# Self-Test: Mutations at a Cupin-Domain Interface

The target is a cupin type-2 domain-containing protein from the Bacteroidota/Chlorobiota group.

Target sequence: MIVNNIFENLSDLDLSDEYIEKIFEGENVYVERIVSKAHCTKPGEWLKQELNEWVIVLSGRAVLSFEGEPDVKLKSGDYIFIPAHKLHRVKETSSEPNCVWLTFFFK

Starting binder, the first parent sequence: SREEAEETYRNFLPAMDEVTDGLFKKARSAVKKSAKKSKKSSSSKAKKKLKELDVMEAALRAFFSRAAEKMLAQMERMMAQ

A model of the two together, with the target as the first chain:
């Protein structure tokens, strides 16, 4: 029996970029653990995804920007729904502690 | 659009159910596998662990149901603007 922990190996990860791990893949959903250390989307860049995204911050803090809307601050325990095709960017993520996200992508 | 919001809402819970089903299927399998290697004391512990998993599964499904309600409210506010 192997026990896994969502916060495992944080200190061992190379976090020069976000660390992205797909932890579940099903027919209707896939789930990623994302670990960010002060990561932000490059200035001038926007993210737009084909799938709906439900995401929870498990540790740390983040700020998301949406085109033409006020920024959204997230702390540990906060979750948000990002509709498919909605332009967004990661404005800020914490580093002490690192920001740990659990993200569910679905149609 | 309203139709897209309703479809998104309808798709969320089945997606979360798929994750929940997979998680607890694996967890229950592991408990049963452990119990097979032992007998008396282990069988009683396994029954307790399976009941704990039932409670945890129900709690996770309730959480996702509540999250779905908040998602719908979010989408309704977006459409009202």
């Amino acid at each position: 029996m192997i026990v896994n922990n969502i916060f495992e190996n944080l200190s061992d990860l190379d976090l020069s970029d976000e660390y992205i791990e797909k932890i579940f893949e099903g027919e209707n959903v896939y789930v990623e653990r994302i670990v960010s250390k002060a990561h932000c989307t490059k200035p001038g860049e926007w993210l737009k995804q084909e799938l709906n995204e439900w995401v929870i911050v498990l540790s740390g803090r983040a700020v998301l920007s949406f085109e033409g809307e006020p920024d959204v601050k997230l702390k540990s325990g906060d979750y948000i729904f990002i509709p498919a095709h909605k332009l967004h960017r990661v404005k800020e993520t914490s580093s002490e502690p690192n920001c740990v996200w659990l993200t569910f992508f679905f149609k | 659009s309203r139709e897209e919001a309703e479809e998104t809402y309808r798709n969320f819970l089945p997606a979360m159910d798929e994750v929940t089903d997979g998680l607890f299927k694996k967890a229950r399998s592991a408990v049963k596998k452990s119990a097979k290697k032992s007998k008396k004391s282990s069988s009683s512990k396994a029954k307790k662990k399976l009941k704990e998993l039932d409670v945890m599964e129900a709690a996770l499904r309730a959480f996702f149901s509540r999250a779905a309600e908040k998602m719908l409210a979010q989408m309704e506010r977006m459409m009202a603007q």

Structures and binding changes alike come from a computational model that judges predicted interfaces; nothing here is measured in a laboratory.

## 1. G22A/K70R

Gly22, on the binder's helix 1, makes no steady contact with the target. Lys70, on helix 2, packs against the target's Tyr79. Is the G22A/K70R variant worth synthesizing if the goal is tighter binding?

Yes, likely worth it: the model predicts better binding, and both mutations carry forward into the parent sequence. Ala22 now packs against the target's Phe24, and Arg70 hydrogen-bonds to Tyr79. A small nonpolar side chain probably suits the space beside Phe24, but the mutations come together, so neither can claim the gain.

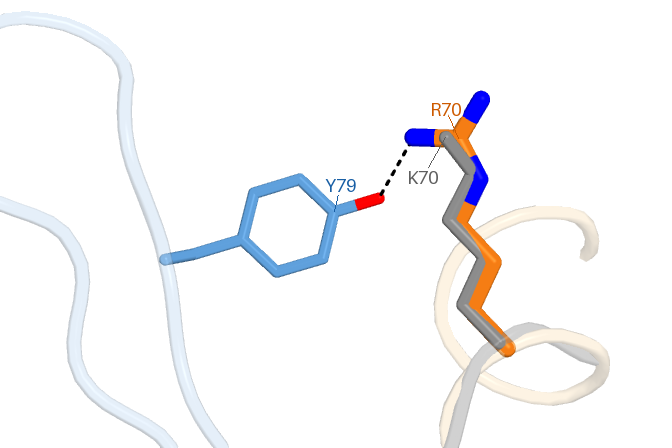
Close-up of K70R with the target's Tyr79; the old side chain is gray, the new one orange and the target's residues blue. The close-ups each come from a single predicted structure, whose polar contacts are dashed; the description keeps to bonds found in a majority of the models.

## 2. K32R

Lys32 sits on helix 1 and has no steady contact with the target. Can you tell whether K32R improves or worsens binding?

Neither; it looks neutral in the prediction, and the parent sequence stays as it is. Arg32 makes no steady contact either. One positive side chain replaces another away from the interface, so little change is expected.

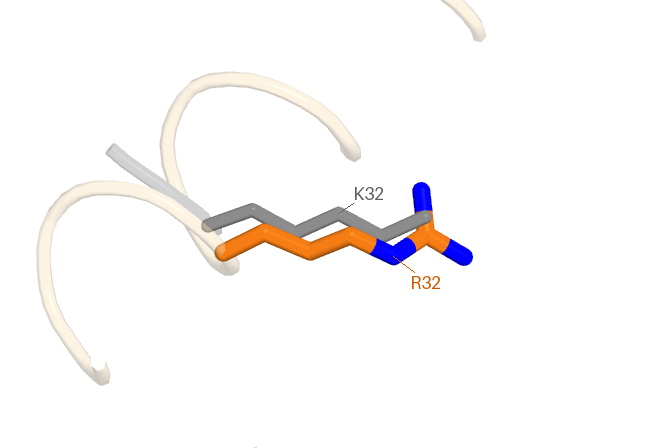
Close-up of K32R, with no target residue near enough to be drawn.

## 3. M16R/E18D

Both residues are on helix 1. Met16 packs against the target's Phe104. Glu18 touches the target's Phe24, Gly26, Glu27 and Val29, and its side chain hydrogen-bonds to Asn28 and to the backbone of Glu27 and Asn28. Say what M16R/E18D does to the interaction with the target.

It loosens the predicted interaction by a large margin, and neither mutation is kept. Arg16 has no steady contact with the target. Asp18 keeps the hydrogen bonds but no longer packs on Glu27 or Val29, while the binder's Pro14 and Met71 pick up contacts with Asn28 and Trp54. A charged side chain is probably a poor substitute for methionine beside Phe104, though this round cannot separate the two mutations.

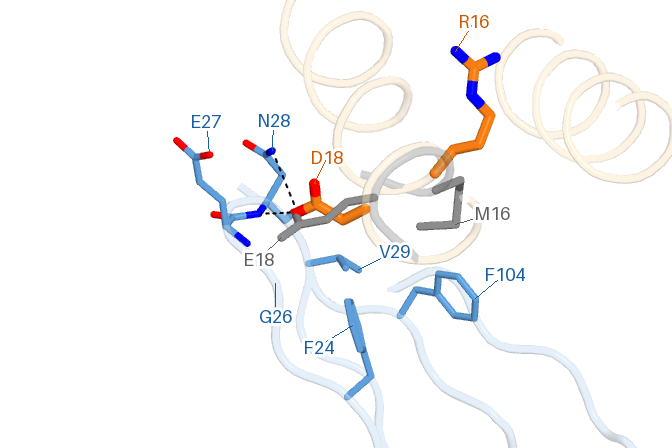
Close-up of M16R and E18D with the target's Phe24, Gly26, Glu27, Asn28, Val29 and Phe104.

## 4. E18K

Now Glu18 changes alone, from the same parent sequence and the same set of contacts with the target's Phe24 and its 26–29 loop. What happens to binding in the E18K variant?

It likely goes down, and far down, so Glu18 stays. The model does not settle on a reliable placement for Lys18, so its contacts cannot be read. The likely reason is the reversal of charge: a positive side chain cannot stand in for the carboxylate in the hydrogen bonds Glu18 makes.

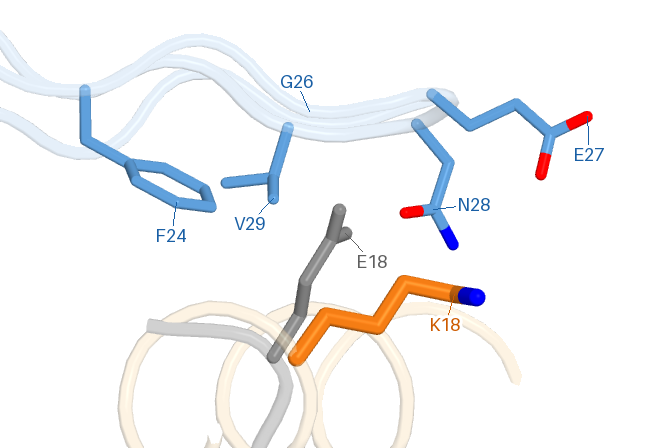
Close-up of E18K with the target's Phe24, Gly26, Glu27, Asn28 and Val29.

## 5. A22I/M71F

Ala22, gained in the first round, packs on the target's Phe24. Met71, on helix 2, packs on the target's Phe81 and Phe106. What consequence does A22I/M71F have for the binding of the binder to the target?

Binding becomes much weaker in the prediction, and the parent sequence is unchanged. Neither new side chain has a dependable modelled position. Both are bulkier than the ones they replace, so crowding is a reasonable suspicion, but the round does not show which mutation does the harm.

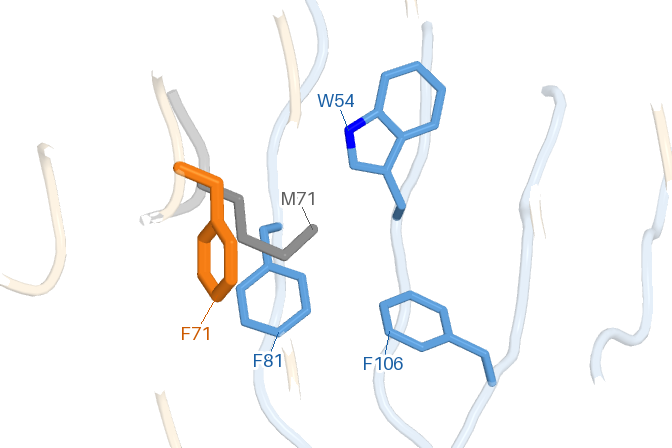
Close-up of M71F with the target's Trp54, Phe81 and Phe106.

## 6. A15L/Q74M

Ala15, on helix 1, packs on the target's Asn28, Val29 and Phe106. Gln74, on helix 2, packs on the target's Phe81 and hydrogen-bonds through its side chain to that residue's backbone. Is the A15L/Q74M variant worth synthesizing if the goal is tighter binding?

No, it probably binds far worse, and neither mutation is retained. The model gives no trustworthy placement for Leu15 or Met74. Methionine cannot replace the hydrogen bond of Gln74, and leucine may be too large at position 15; the two effects remain entangled.

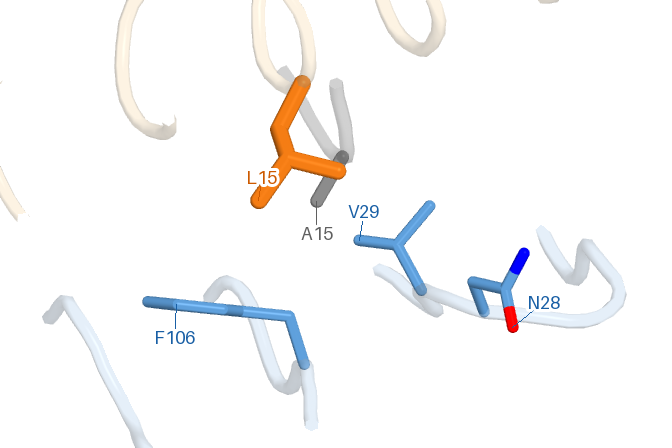
Close-up of A15L with the target's Asn28, Val29 and Phe106.

## 7. A22L/A46S

Ala22 packs on the target's Phe24. Ala46, on helix 2, has no steady contact with the target. Can you tell whether A22L/A46S improves or worsens binding?

It worsens binding, according to the model, and the parent sequence keeps both alanines. Leu22 still packs on Phe24, and Ser46 touches nothing steadily. Keeping a contact is evidently not enough; the extra bulk at position 22 may fit poorly, though A46S is not excluded as a contributor.

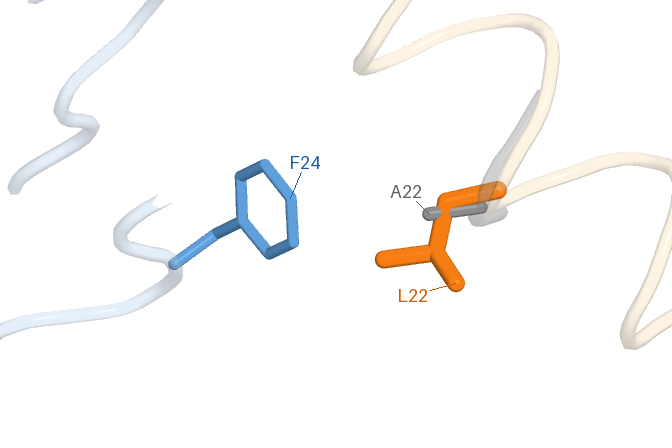
Close-up of A22L with the target's Phe24.

## 8. M16L/A22L

On helix 1, Met16 packs on the target's Phe104 and Ala22 on Phe24. Say what M16L/A22L does to the interaction with the target.

It loosens the interaction in the prediction, so the parent sequence stands. Both leucines keep the contacts of the residues they replace, but the binder's Phe64, on helix 2, loses its contact with the target's Trp54. As in the previous round, a larger side chain at position 22 accompanies weaker predicted binding; the share due to M16L is unknown.

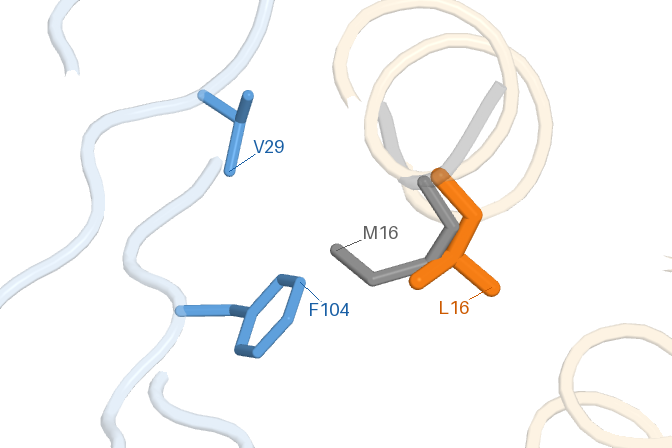
Close-up of M16L with the target's Val29 and Phe104.

## 9. V19A/A22R

Val19, on helix 1, packs on the target's Phe24, Val29 and Phe104. Ala22, nearby on the same helix, packs on Phe24. What happens to binding in the V19A/A22R variant?

It likely goes down, and neither mutation is adopted. Ala19 loses Val29 but keeps the two phenylalanines, while Arg22 still packs on Phe24. The binder's Glu18 gives up its own contact with Phe24. Trimming valine to alanine leaves less nonpolar surface, which may be part of the cost, but A22R could matter as much.

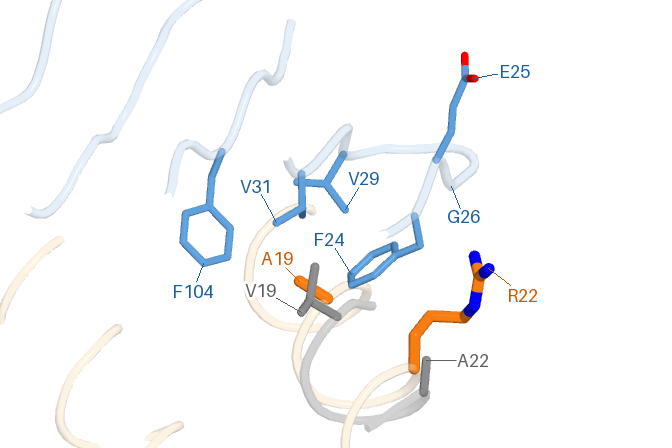
Close-up of V19A and A22R with the target's Phe24, Glu25, Gly26, Val29, Val31 and Phe104.

## 10. M16I/E18D

Met16 packs on the target's Phe104, and Glu18 holds Phe24 and the 26–29 loop through packing and hydrogen bonds. What consequence does M16I/E18D have for the binding of the binder to the target?

Binding becomes weaker in the model, and the parent sequence is kept. Ile16 still packs on Phe104. Asp18 retains the hydrogen bonds but packs only on Asn28, losing Phe24, Gly26, Glu27 and Val29. The binder's Pro14 and Met71 gain contacts with Asn28 and Trp54. Aspartate is shorter than glutamate, which probably explains its reduced reach.

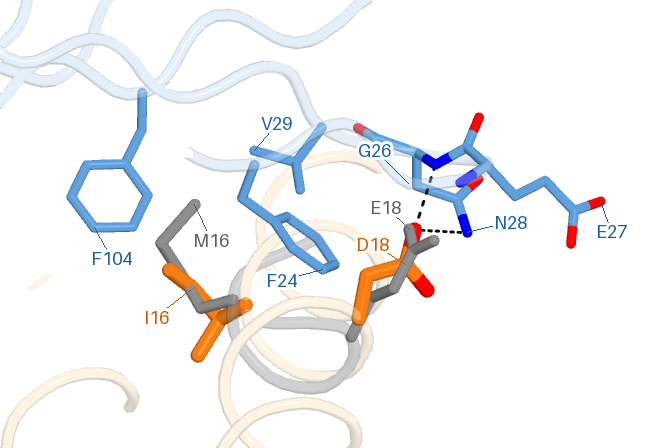
Close-up of M16I and E18D with the target's Phe24, Gly26, Glu27, Asn28, Val29 and Phe104.

## 11. M16I

Here Met16, packed on the target's Phe104, changes alone, with Glu18 left in place. Is the M16I variant worth synthesizing if the goal is tighter binding?

Probably not; predicted binding looks unchanged, and Met16 remains. Ile16 has no steady contact with the target this time, while the binder's Ala30 gains one with Met1. Both side chains are nonpolar, which may be why the swap is tolerated. Set beside the previous round, this suggests that E18D accounts for much of the loss there.

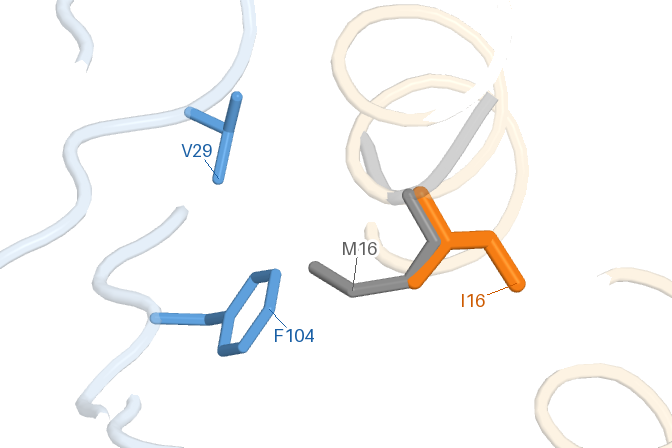
Close-up of M16I with the target's Val29 and Phe104.

## 12. E7Q/Y9K

Glu7 and Tyr9 lie near the start of helix 1, and neither has a steady contact with the target. Can you tell whether E7Q/Y9K improves or worsens binding?

It improves binding, the model predicts, and both mutations join G22A and K70R in the parent sequence. Gln7 and Lys9 make no steady contact either, so the contacts do not explain the gain. Nor can it be assigned to one mutation.

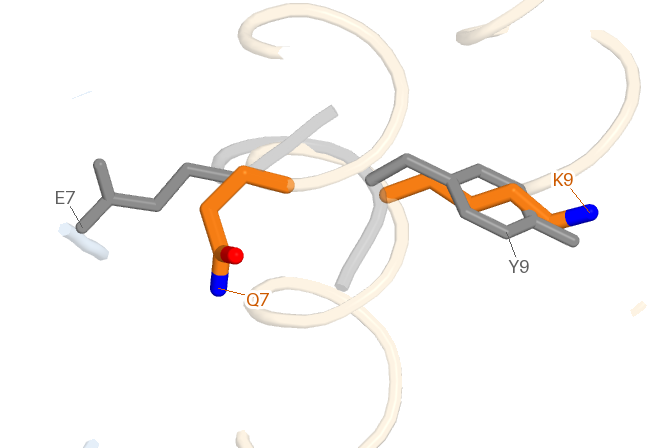
Close-up of E7Q and Y9K, with no target residue near enough to be drawn.

## 13. A15L/A22V

Ala15 packs on the target's Asn28, Val29 and Phe106; Ala22 packs on Phe24. Say what A15L/A22V does to the interaction with the target.

It loosens the predicted interaction severely, and both alanines stay. The model places neither new side chain reliably. Leu15 has now appeared in two variants, each with a large predicted loss and each with a different partner. Excess size is the likeliest common thread, though neither variant tests A15L alone.

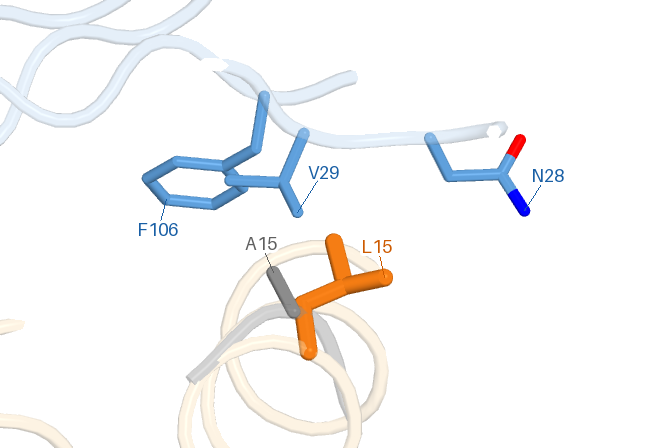
Close-up of A15L with the target's Asn28, Val29 and Phe106.

## 14. P14E

Pro14, on helix 1, makes only a marginal contact with the target's Asn28. What happens to binding in the P14E variant?

It likely goes up, and Glu14 enters the parent sequence. Glu14 packs on Asn28, while the neighboring Ala15 loses its own contact with that residue. A longer, polar side chain probably suits the polar Asn28 better than proline does. As the only mutation in the round, P14E accounts for the predicted gain.

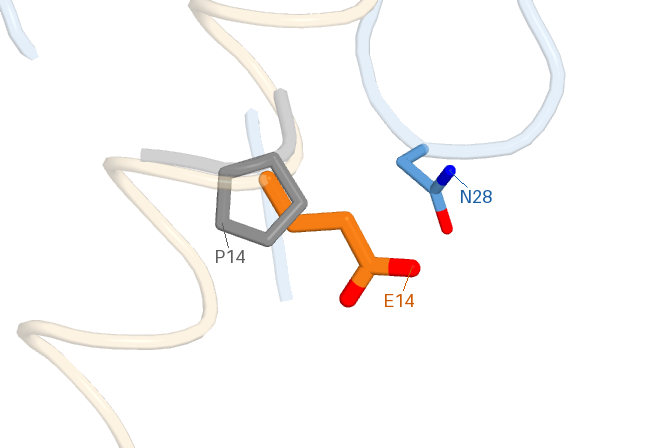
Close-up of P14E with the target's Asn28.

## 15. M16Y

Met16 again packs on the target's Phe104. What consequence does M16Y have for the binding of the binder to the target?

Binding becomes much weaker in the prediction, and methionine stays. Tyr16 has no steady contact with the target, although the binder's Phe64 gains one with Phe104. Losing the contact cannot be the whole story, since Ile16 alone also lost it at no predicted cost. The bulk of the tyrosine ring is a more plausible culprit.

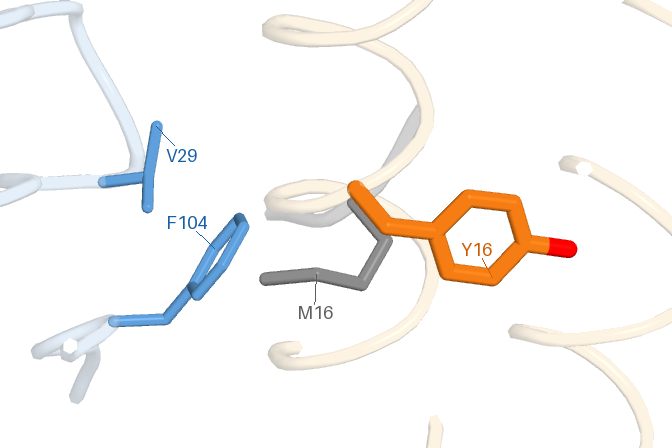
Close-up of M16Y with the target's Val29 and Phe104.

## 16. S65D/R66E

Ser65 and Arg66 are on helix 2, and neither has a steady contact with the target. Is the S65D/R66E variant worth synthesizing if the goal is tighter binding?

Probably not; binding looks unchanged in the model, and the parent sequence is retained. Asp65 and Glu66 also lack steady contacts. The binder's Glu18 loses its packing on Phe24, yet the prediction hardly moves. Added negative charge seems to matter little at these two positions.

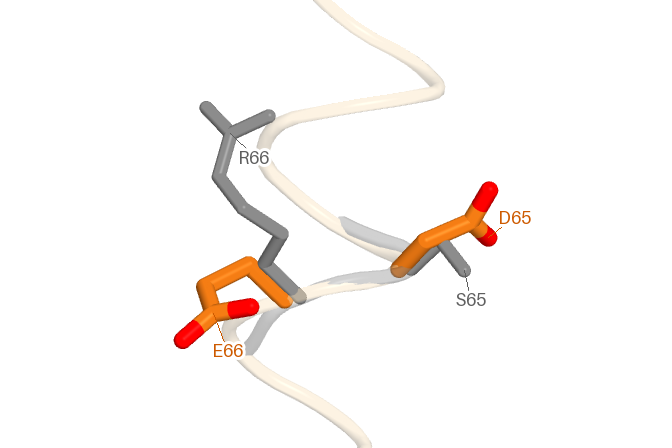
Close-up of S65D and R66E, with no target residue near enough to be drawn.

## 17. E14S/M75S

Glu14 packs on the target's Asn28, and Met75, on helix 2, packs on Phe81. Can you tell whether E14S/M75S improves or worsens binding?

It worsens binding in the prediction, so both residues stay. Ser14 and Ser75 each keep only a faint contact with the same target residues. Serine is shorter than either original side chain, which probably accounts for the thinner contacts, but the loss cannot be divided between the two sites.

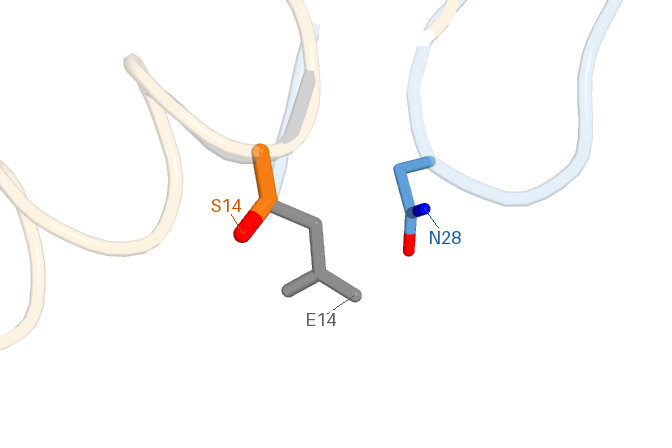
Close-up of E14S with the target's Asn28.

## 18. A5I/K32R

Ala5 and Lys32 are both on helix 1, without steady contacts to the target. Say what A5I/K32R does to the interaction with the target.

Nothing notable; the interaction is predicted to hold, and neither mutation is taken up. Ile5 and Arg32 are equally free of steady contacts. K32R also looked neutral alone, as might be expected away from the interface.

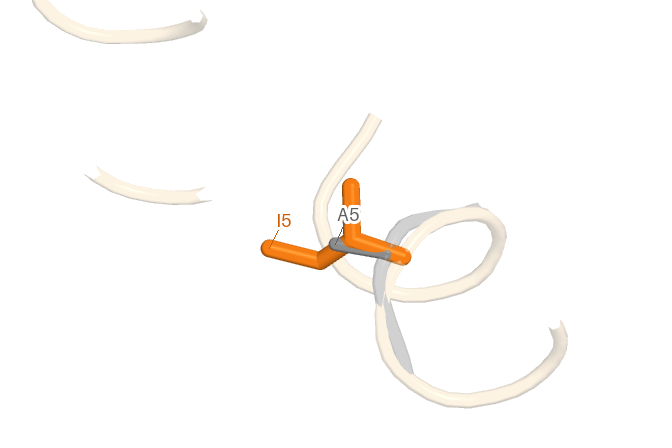
Close-up of A5I, with no target residue near enough to be drawn.

## 19. A58V/M79E

Ala58 and Met79 are on helix 2, and neither steadily touches the target. What happens to binding in the A58V/M79E variant?

It likely stays put, and the parent sequence is unchanged. Val58 and Glu79 make no steady contact either, which fits the flat prediction.

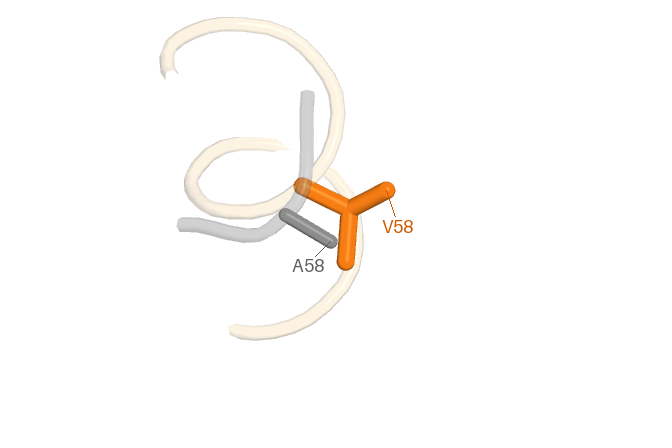
Close-up of A58V, with no target residue near enough to be drawn.

## The final design

The best design overall carries G22A, K70R, E7Q, Y9K and P14E, and is predicted to bind far better than the starting binder.

Final sequence: SREEAEQTKRNFLEAMDEVTDALFKKARSAVKKSAKKSKKSSSSKAKKKLKELDVMEAALRAFFSRAAERMLAQMERMMAQ

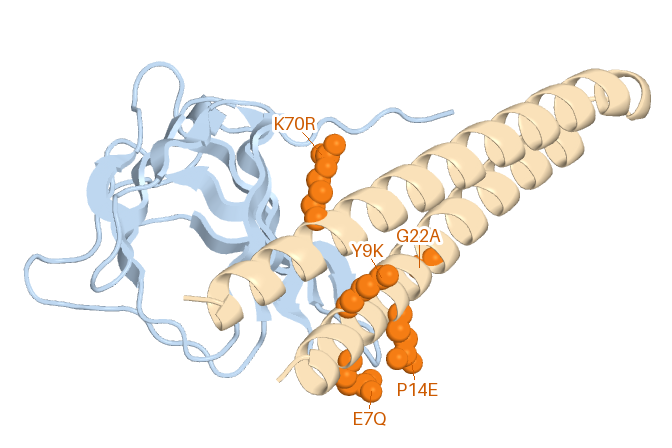
The whole final complex, with the target pale blue, the binder pale orange and the side chains that differ from the start shown as orange spheres.

## What this target wants from a binder

The predictions favor a two-helix surface that is mostly nonpolar, with polar side chains at a few particular places. In the final model, the binder's Phe12, Phe63, Phe64 and Ala67 cover the target's Trp54, while Met71, Gln74 and Met75 meet Phe81. Most of these positions are barely tested, so their contacts are better evidence of location than of necessity.

Position 18 gives the clearest lesson. It favors glutamate, whose side chain both packs and hydrogen-bonds at the target's 26–29 loop. Lysine is predicted to be very costly, and aspartate appears only in losing pairs. Position 14 favors a side chain long and polar enough to meet Asn28.

Position 16, beside Phe104, favors a flexible or modest nonpolar side chain: methionine and isoleucine look equivalent, tyrosine looks poor, and arginine fares badly in a pair. Positions 15 and 22 seem to want alanine. Every larger residue tried there comes with a predicted loss, though always alongside another mutation.

What to avoid, then, is bulk at the alanine positions, a reversed charge at position 18 and a large ring at position 16. Away from the interface, most changes look neutral, but E7Q/Y9K is a reminder that contacts alone do not account for every predicted gain.